# A nanobody against Klebsiella pneumoniae N(4)-acetylcytidine aminohydrolase

How can a binder grip a surface where acidic, basic and oily side chains lie close together? That is the problem posed by this patch of strands and loops on N(4)-acetylcytidine aminohydrolase from Klebsiella pneumoniae. All structures and binding effects here are computed, and none has been measured.

Target sequence: MRDLILQLSKSSIYSTKPLAGRKTITIRDAAESHFKPGDVLRVGRYEDDGYFCTIAVTATSTVTLDTLTEQHAQQENMTLGQLRQVISDIYPGESQFYVIEFKTL

Starting nanobody (VHH): QVQLQESGGGSVQAGGSLRLSCVASGSSISNYILDWYRQAPGKQRELVAGISKDGRTDYGDFVKGRFTISRDNAKNTVYLQMDSLKPEDTAVYYCAAFPSDGSYLKPGYWGHGTQVTVSS

Folding the sequences together gives this model.
Amino acid sequence: MRDLILQLSKSSIYSTKPLAGRKTITIRDAAESHFKPGDVLRVGRYEDDGYFCTIAVTATSTVTLDTLTEQHAQQENMTLGQLRQVISDIYPGESQFYVIEFKTL
Amino acid sequence: QVQLQESGGGSVQAGGSLRLSCVASGSSISNYILDWYRQAPGKQRELVAGISKDGRTDYGDFVKGRFTISRDNAKNTVYLQMDSLKPEDTAVYYCAAFPSDGSYLKPGYWGHGTQVTVSS
């Protein structure tokens, strides 16, 4: 399940290459809480750090498992219950998460 | 902290060549992925070329073998050789450095850009 969020993010990012310009999100813990709107980020492939795409951060926000919305779940391509479970599996013991909204360049 | 400065831009006729340089200061580039990006007016910034710390390269699809990225870690410099230039290559070209640390989202250090203008 940990690989599901990473692979869904990679899969969402891989599958959004043809969808350049569409907004999408990724949900992270505090270690990745420092991005801000206007940041340009390089996305590398998990396995070899090869270039996958470049994204521009458009918005950031914070959530808890209880304040996740159906929109967050839709953007992660899962149900809200699945999203909560996946986040809990990847970030056990964490209570606050950071939503990074971006568009692919 | 890495600071990047591009040079070598300018005006050139279609079919011509330019060599861009990007000199880094503040830290060695040996543990960085180095990219060239470009941005034309009204368009989104796009990858032109990238080179890993191990020398592996990636190119934007539009490059089609016309450009070559290289790095010289001893001179703390990355280069972009641009051949067979076309008017659609007209853009500001940016150098960027990203840590080579295995995460898939990387904030980068960016240069200020150098203008390339290709006349038909």

Residues are numbered sequentially along each chain, without an antibody numbering scheme. Each variant is made from the best design so far, the incumbent, and compared with it.

## D35F

Is predicted binding preserved in the D35F variant? No, it is reduced. The binder's D35, in CDR1, forms a salt bridge with target R42. Phenylalanine adds bulk and removes the complementary charge, which may be why the variant finds no reliable pose.

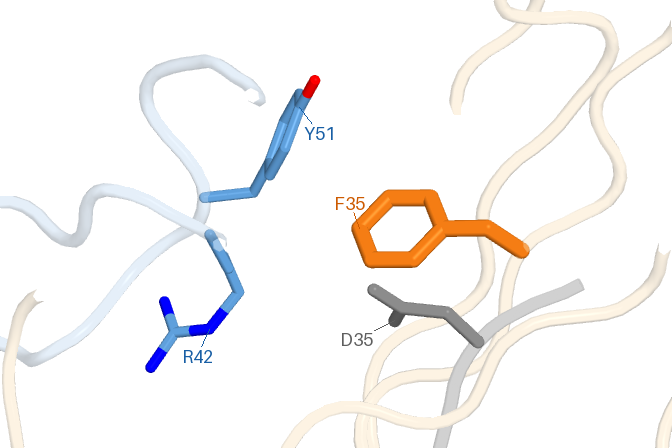
D35F beside target R42 and Y51, with the old side chain gray, the new one orange and target residues blue. In every panel, a dashed line is a polar contact in that particular model; the text follows the consensus of the predictions, so the two can differ.

## S103Y

Is this binder improved by S103Y? It appears not; predicted binding hardly changes. This CDR3 serine only grazes target D49, while tyrosine rests against target M1. The new contact brings no evident gain, and serine stays.

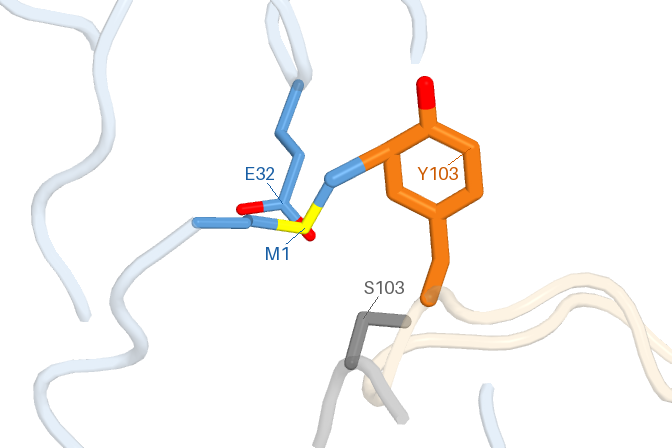
S103Y with target M1 and E32.

## L105S

Does L105S strengthen or weaken the modelled complex? It weakens it. The binder's L105, in CDR3, lies against target R28 and V43. With serine, no dependable pose emerges, probably because a small polar group cannot replace that nonpolar packing.

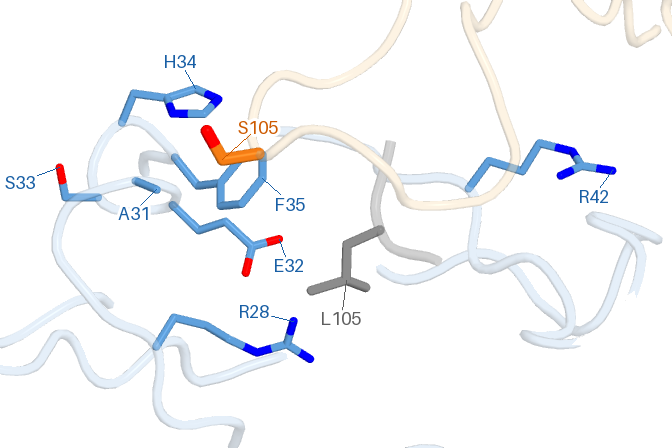
L105S overlaid on the incumbent's pose, near target R28, E32 and F35.

## D35T/Y104R

What happens to predicted binding with D35T/Y104R? It gets weaker. Threonine gives up the charge that pairs with target R42. In CDR3, arginine replaces a tyrosine that packs against target L6 and V43 and makes a backbone hydrogen bond with G44. The variant has no trustworthy pose, and either edit could be responsible.

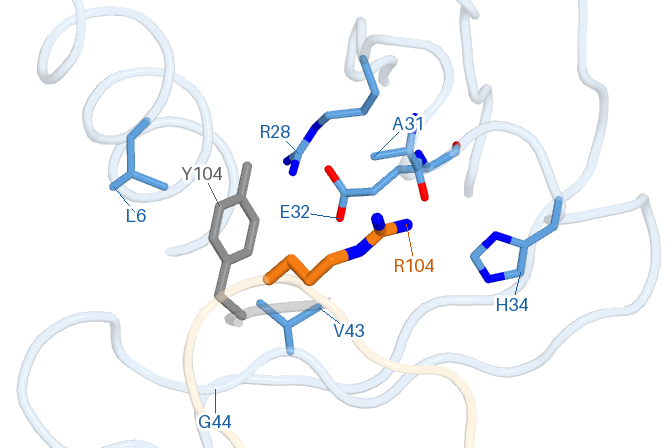
Y104R overlaid on the incumbent's pose, near target L6, R28, V43 and G44.

## L105Y/K106E

How does L105Y/K106E affect computed affinity? Affinity decreases. The binder's K106, in CDR3, bonds backbone to backbone with target R42 and forms a salt bridge with D49. Glutamate could repel D49, and tyrosine may be too large for leucine's place against target V43. The variant's pose is too uncertain to check either idea.

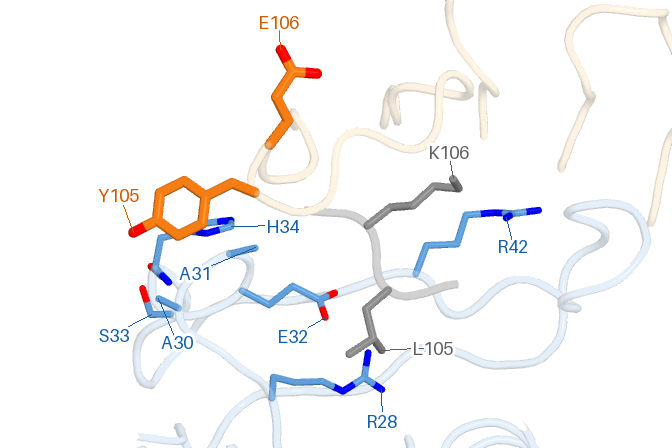
L105Y/K106E overlaid on the incumbent's pose, near target R28, E32 and R42.

## L105I

Is predicted binding preserved in the L105I variant? It is preserved and improved. Leucine touches target R28 and V43, whereas isoleucine keeps V43 and trades R28 for F35 and L41. The two are isomers, so the gain probably comes from shape, with the earlier branch fitting this hydrophobic cluster better. L105I becomes the incumbent.

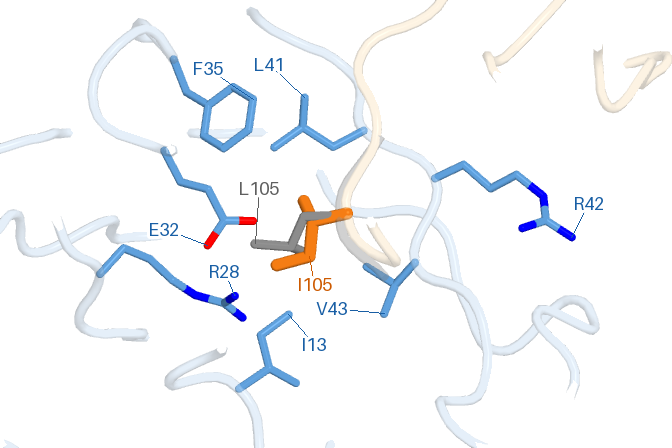
L105I among target R28, F35, L41 and V43.

## I33P

Is this binder improved by I33P? It appears not; predicted binding worsens sharply. The binder's I33, in CDR1, packs against target R42. Proline offers less reach, lacks a backbone NH and may distort the loop. No convincing pose remains.

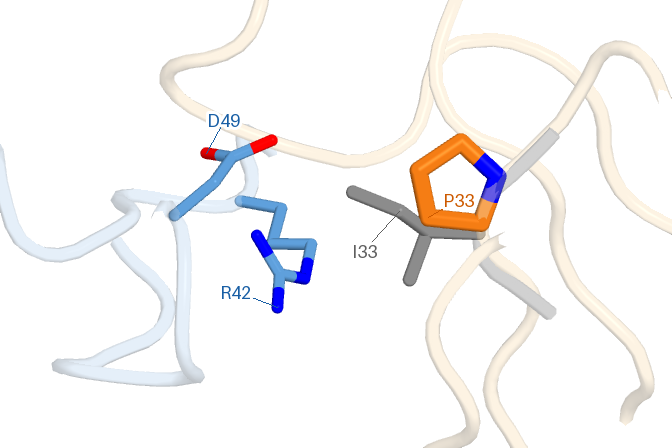
I33P overlaid on the incumbent's pose, near target R42 and D49.

## D35A/D58Y

Does D35A/D58Y strengthen or weaken the modelled complex? It weakens it greatly. In this incumbent, D35 only brushes target R42, and D58, in CDR2, rests on target Y51. Alanine removes an acid near R42, while tyrosine may crowd Y51. The variant cannot be placed reliably, and the cause is unresolved, although every variant lacking D35 has fared worse.

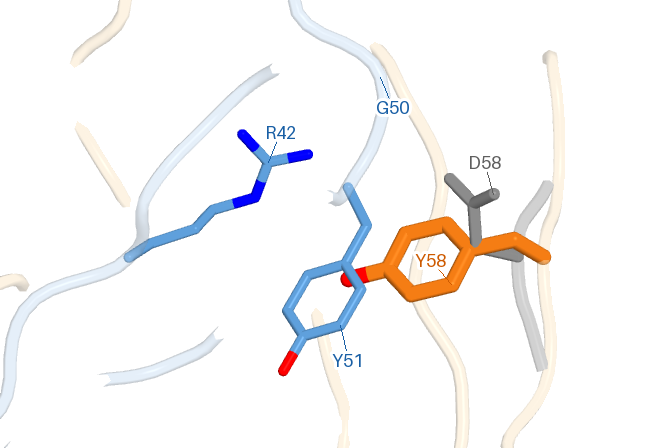
D58Y overlaid on the incumbent's pose, near target R42, G50 and Y51.

## D58L/K106N

What happens to predicted binding with D58L/K106N? It gets weaker. Leucine still packs against target Y51, and asparagine retains the backbone bond with target R42, but the salt bridge to D49 disappears. That loss is a plausible cause, though the edit at 58 may contribute.

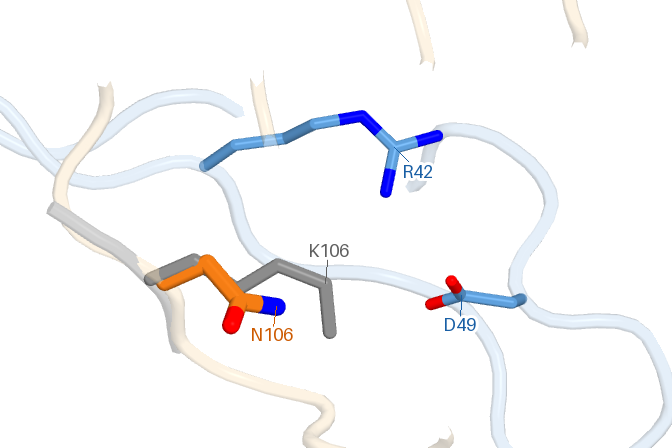
K106N with target R42 and D49.

## K106R

How does K106R affect computed affinity? There is no discernible effect. Arginine keeps both the backbone bond with target R42 and the salt bridge with D49, while bringing its positive charge close to that of R42. Either basic residue seems to serve, and lysine stays.

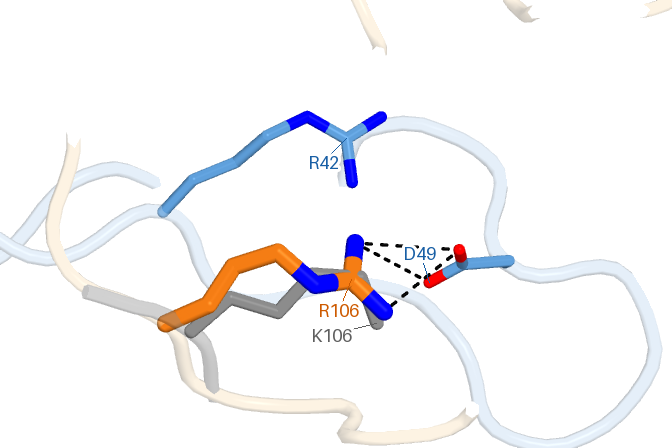
K106R with target R42 and D49.

## F98I/Y104E

Is predicted binding preserved in the F98I/Y104E variant? No, it is much reduced. The binder's F98, in CDR3, lies against target R42, and Y104 now hydrogen-bonds to target R28 as well as the G44 backbone. Both rings are lost, along with any credible pose. Aromatic faces suit arginine, so F98 may be missed, but its share of the loss is unknown.

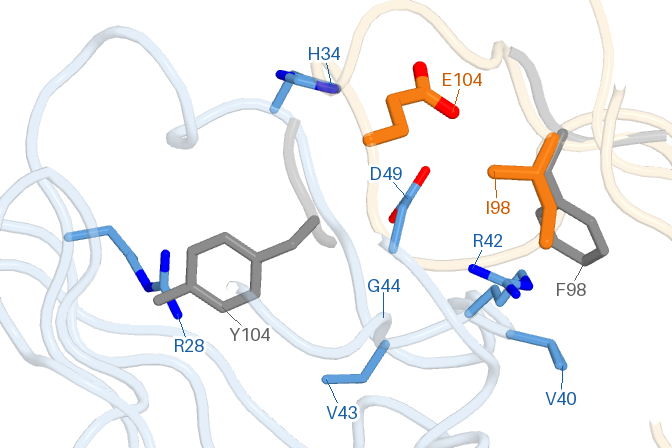
F98I/Y104E overlaid on the incumbent's pose, near target R28, R42, G44 and D49.

## I33R

Is this binder improved by I33R? It appears not; predicted binding is far worse. A long cation replaces the isoleucine against target R42, and the pose becomes uncertain. Repulsion is plausible, but since proline also fares badly, lost packing may be the shared cause.

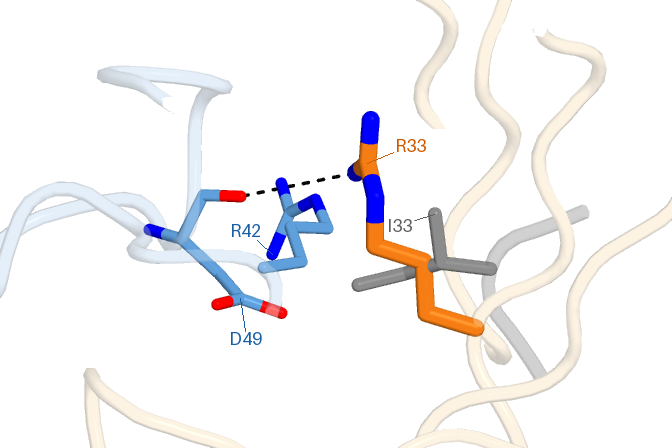
I33R with target R42 and D49.

## D58H/I105A

Does D58H/I105A strengthen or weaken the modelled complex? It weakens it severely. Histidine replaces the aspartate on target Y51, and alanine is probably too short to cover target F35, L41 and V43 as isoleucine does. No reliable pose is found. The result echoes L105S, though this variant does not isolate position 105.

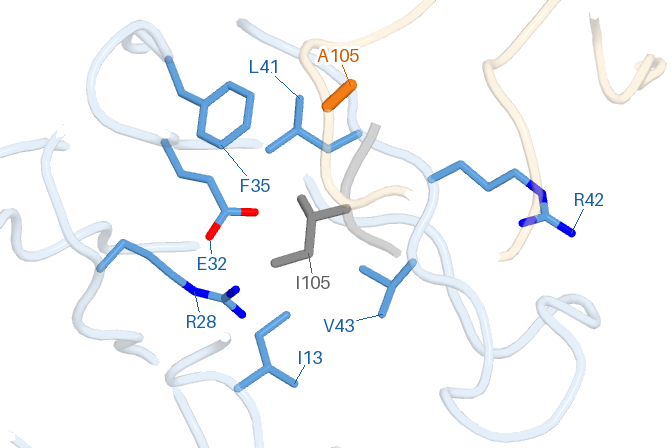
I105A overlaid on the incumbent's pose, near target F35, L41 and V43.

## Y104H/P107N

What happens to predicted binding with Y104H/P107N? It improves. Histidine gives up tyrosine's hydrogen bond to target R28 but keeps the backbone bond with G44. It also packs against target I5, Y46 and D49, and hydrogen-bonds to D49 and the R45 backbone.

Further along CDR3, asparagine preserves proline's packing on target F35 and L41 and adds packing and a hydrogen bond with D39. Both new side chains can donate hydrogen bonds to acids, so either or both may explain the gain. The pair joins L105I in the incumbent.

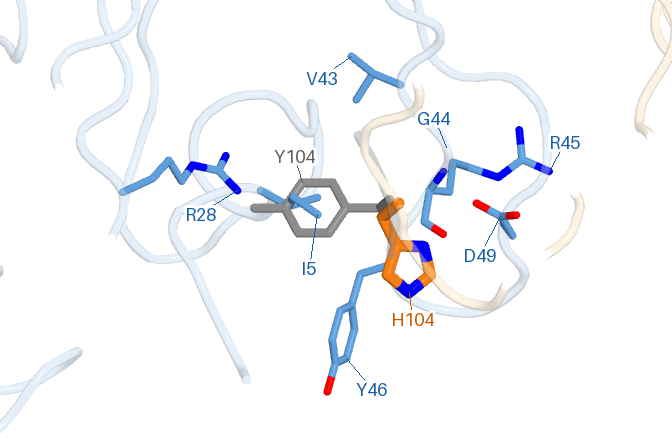
Y104H with target I5, G44, R45, Y46 and D49.

## I105L

How does I105L affect computed affinity? It has no discernible effect. Isoleucine now touches target I5, F35 and L41, and leucine touches R28, F35 and L41. Unlike in the starting design, leucine reaches F35 and L41, suggesting that isoleucine's earlier advantage depends on the surrounding loop. Isoleucine stays.

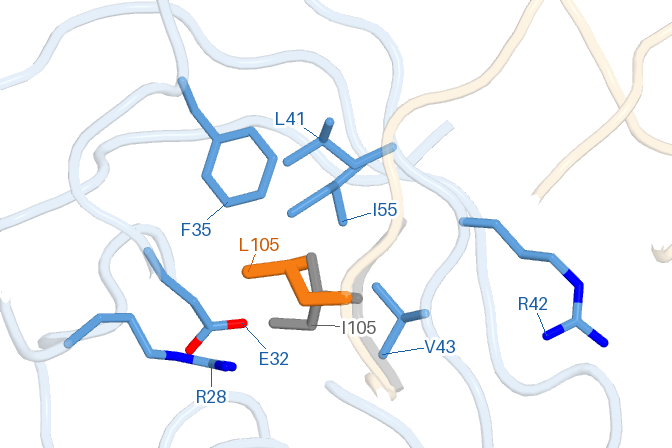
I105L among target R28, F35, L41 and V43.

## D101G/S103K

Is predicted binding preserved in the D101G/S103K variant? It is preserved and improved. In CDR3, D101 has no lasting target contact, and glycine merely skims target D49. Lysine leaves serine's faint contact with D49 to pack against target E32, without an evident salt bridge. A more positive loop may suit these acids, or glycine may relax the backbone; the effects cannot be separated. Both edits enter the incumbent.

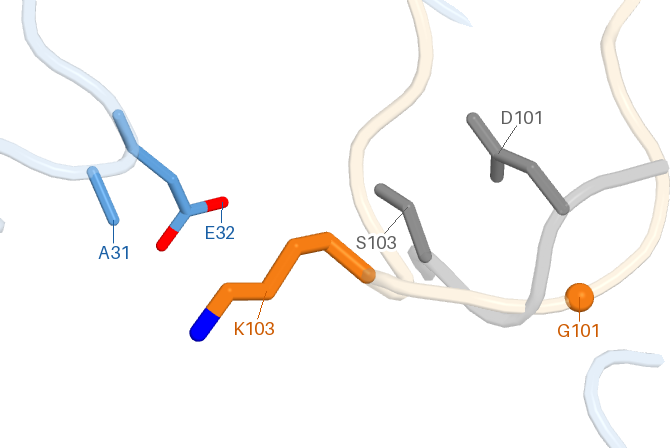
D101G/S103K with target A31 and E32.

## F98K

Is this binder improved by F98K? It appears not; predicted binding falls steeply. Lysine replaces the ring lying on target R42 with a like charge, and no dependable pose results. Together with F98I/Y104E, this suggests that the aromatic contact matters, with repulsion perhaps adding to the loss here.

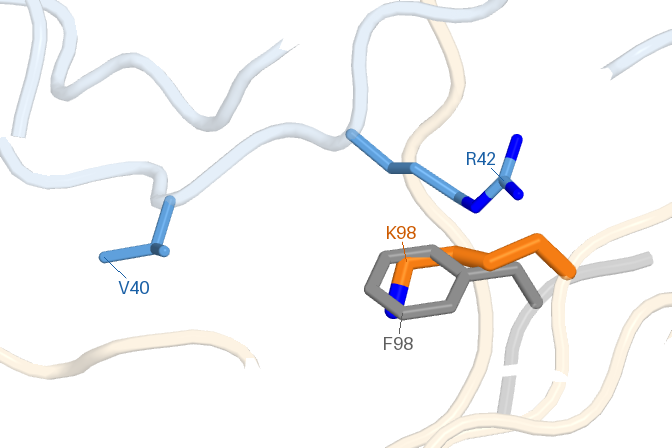
F98K with target V40 and R42.

## The resulting design

The best design carries D101G/S103K/Y104H/L105I/P107N, all in CDR3. It is predicted to bind far better than the starting nanobody, with moderate confidence in the modelled interface.

Final sequence: QVQLQESGGGSVQAGGSLRLSCVASGSSISNYILDWYRQAPGKQRELVAGISKDGRTDYGDFVKGRFTISRDNAKNTVYLQMDSLKPEDTAVYYCAAFPSGGKHIKNGYWGHGTQVTVSS

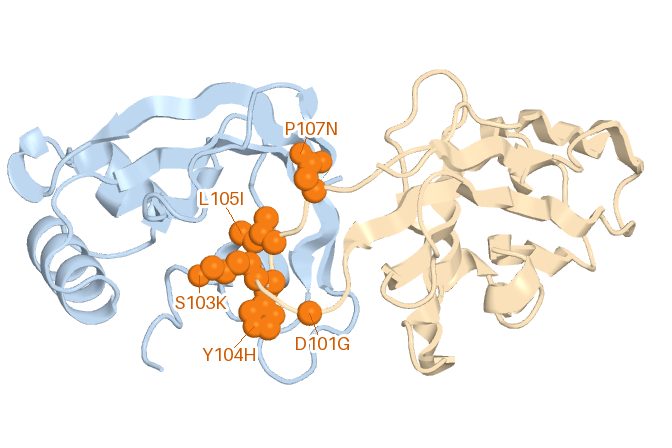
The final complex, with the target pale blue, the binder pale orange and side chains that differ from the start as orange spheres.

## What this target wants

The predictions favor surrounding target R42 with a hydrophobic I33, an acidic D35 and an aromatic F98 on the binder. Binder positions 104 and 106 bond to the backbone of target G44 and R42. Position 106 does best with lysine or arginine for target D49, and 105 with isoleucine or leucine against target F35 and L41.

The models also favor two pairs of binder residues, each tested only together: H104 with N107, donating hydrogen bonds to target D49 and D39, and G101 with K103, the lysine resting on target E32.

Binder D58 on target Y51 is worth keeping, though it is never edited alone. The framework contacts are untested: binder Y37, Q44, L47 and W110 meet target T54, L105, Y51 and V40, respectively.

The predictions argue against positive charge at binder 33 or 98, proline at 33, loss of the acid at 35 and a small polar residue at 105. On the less direct evidence of paired edits, they also disfavor alanine or tyrosine at 105, arginine or glutamate at 104, and loss of the positive charge at 106.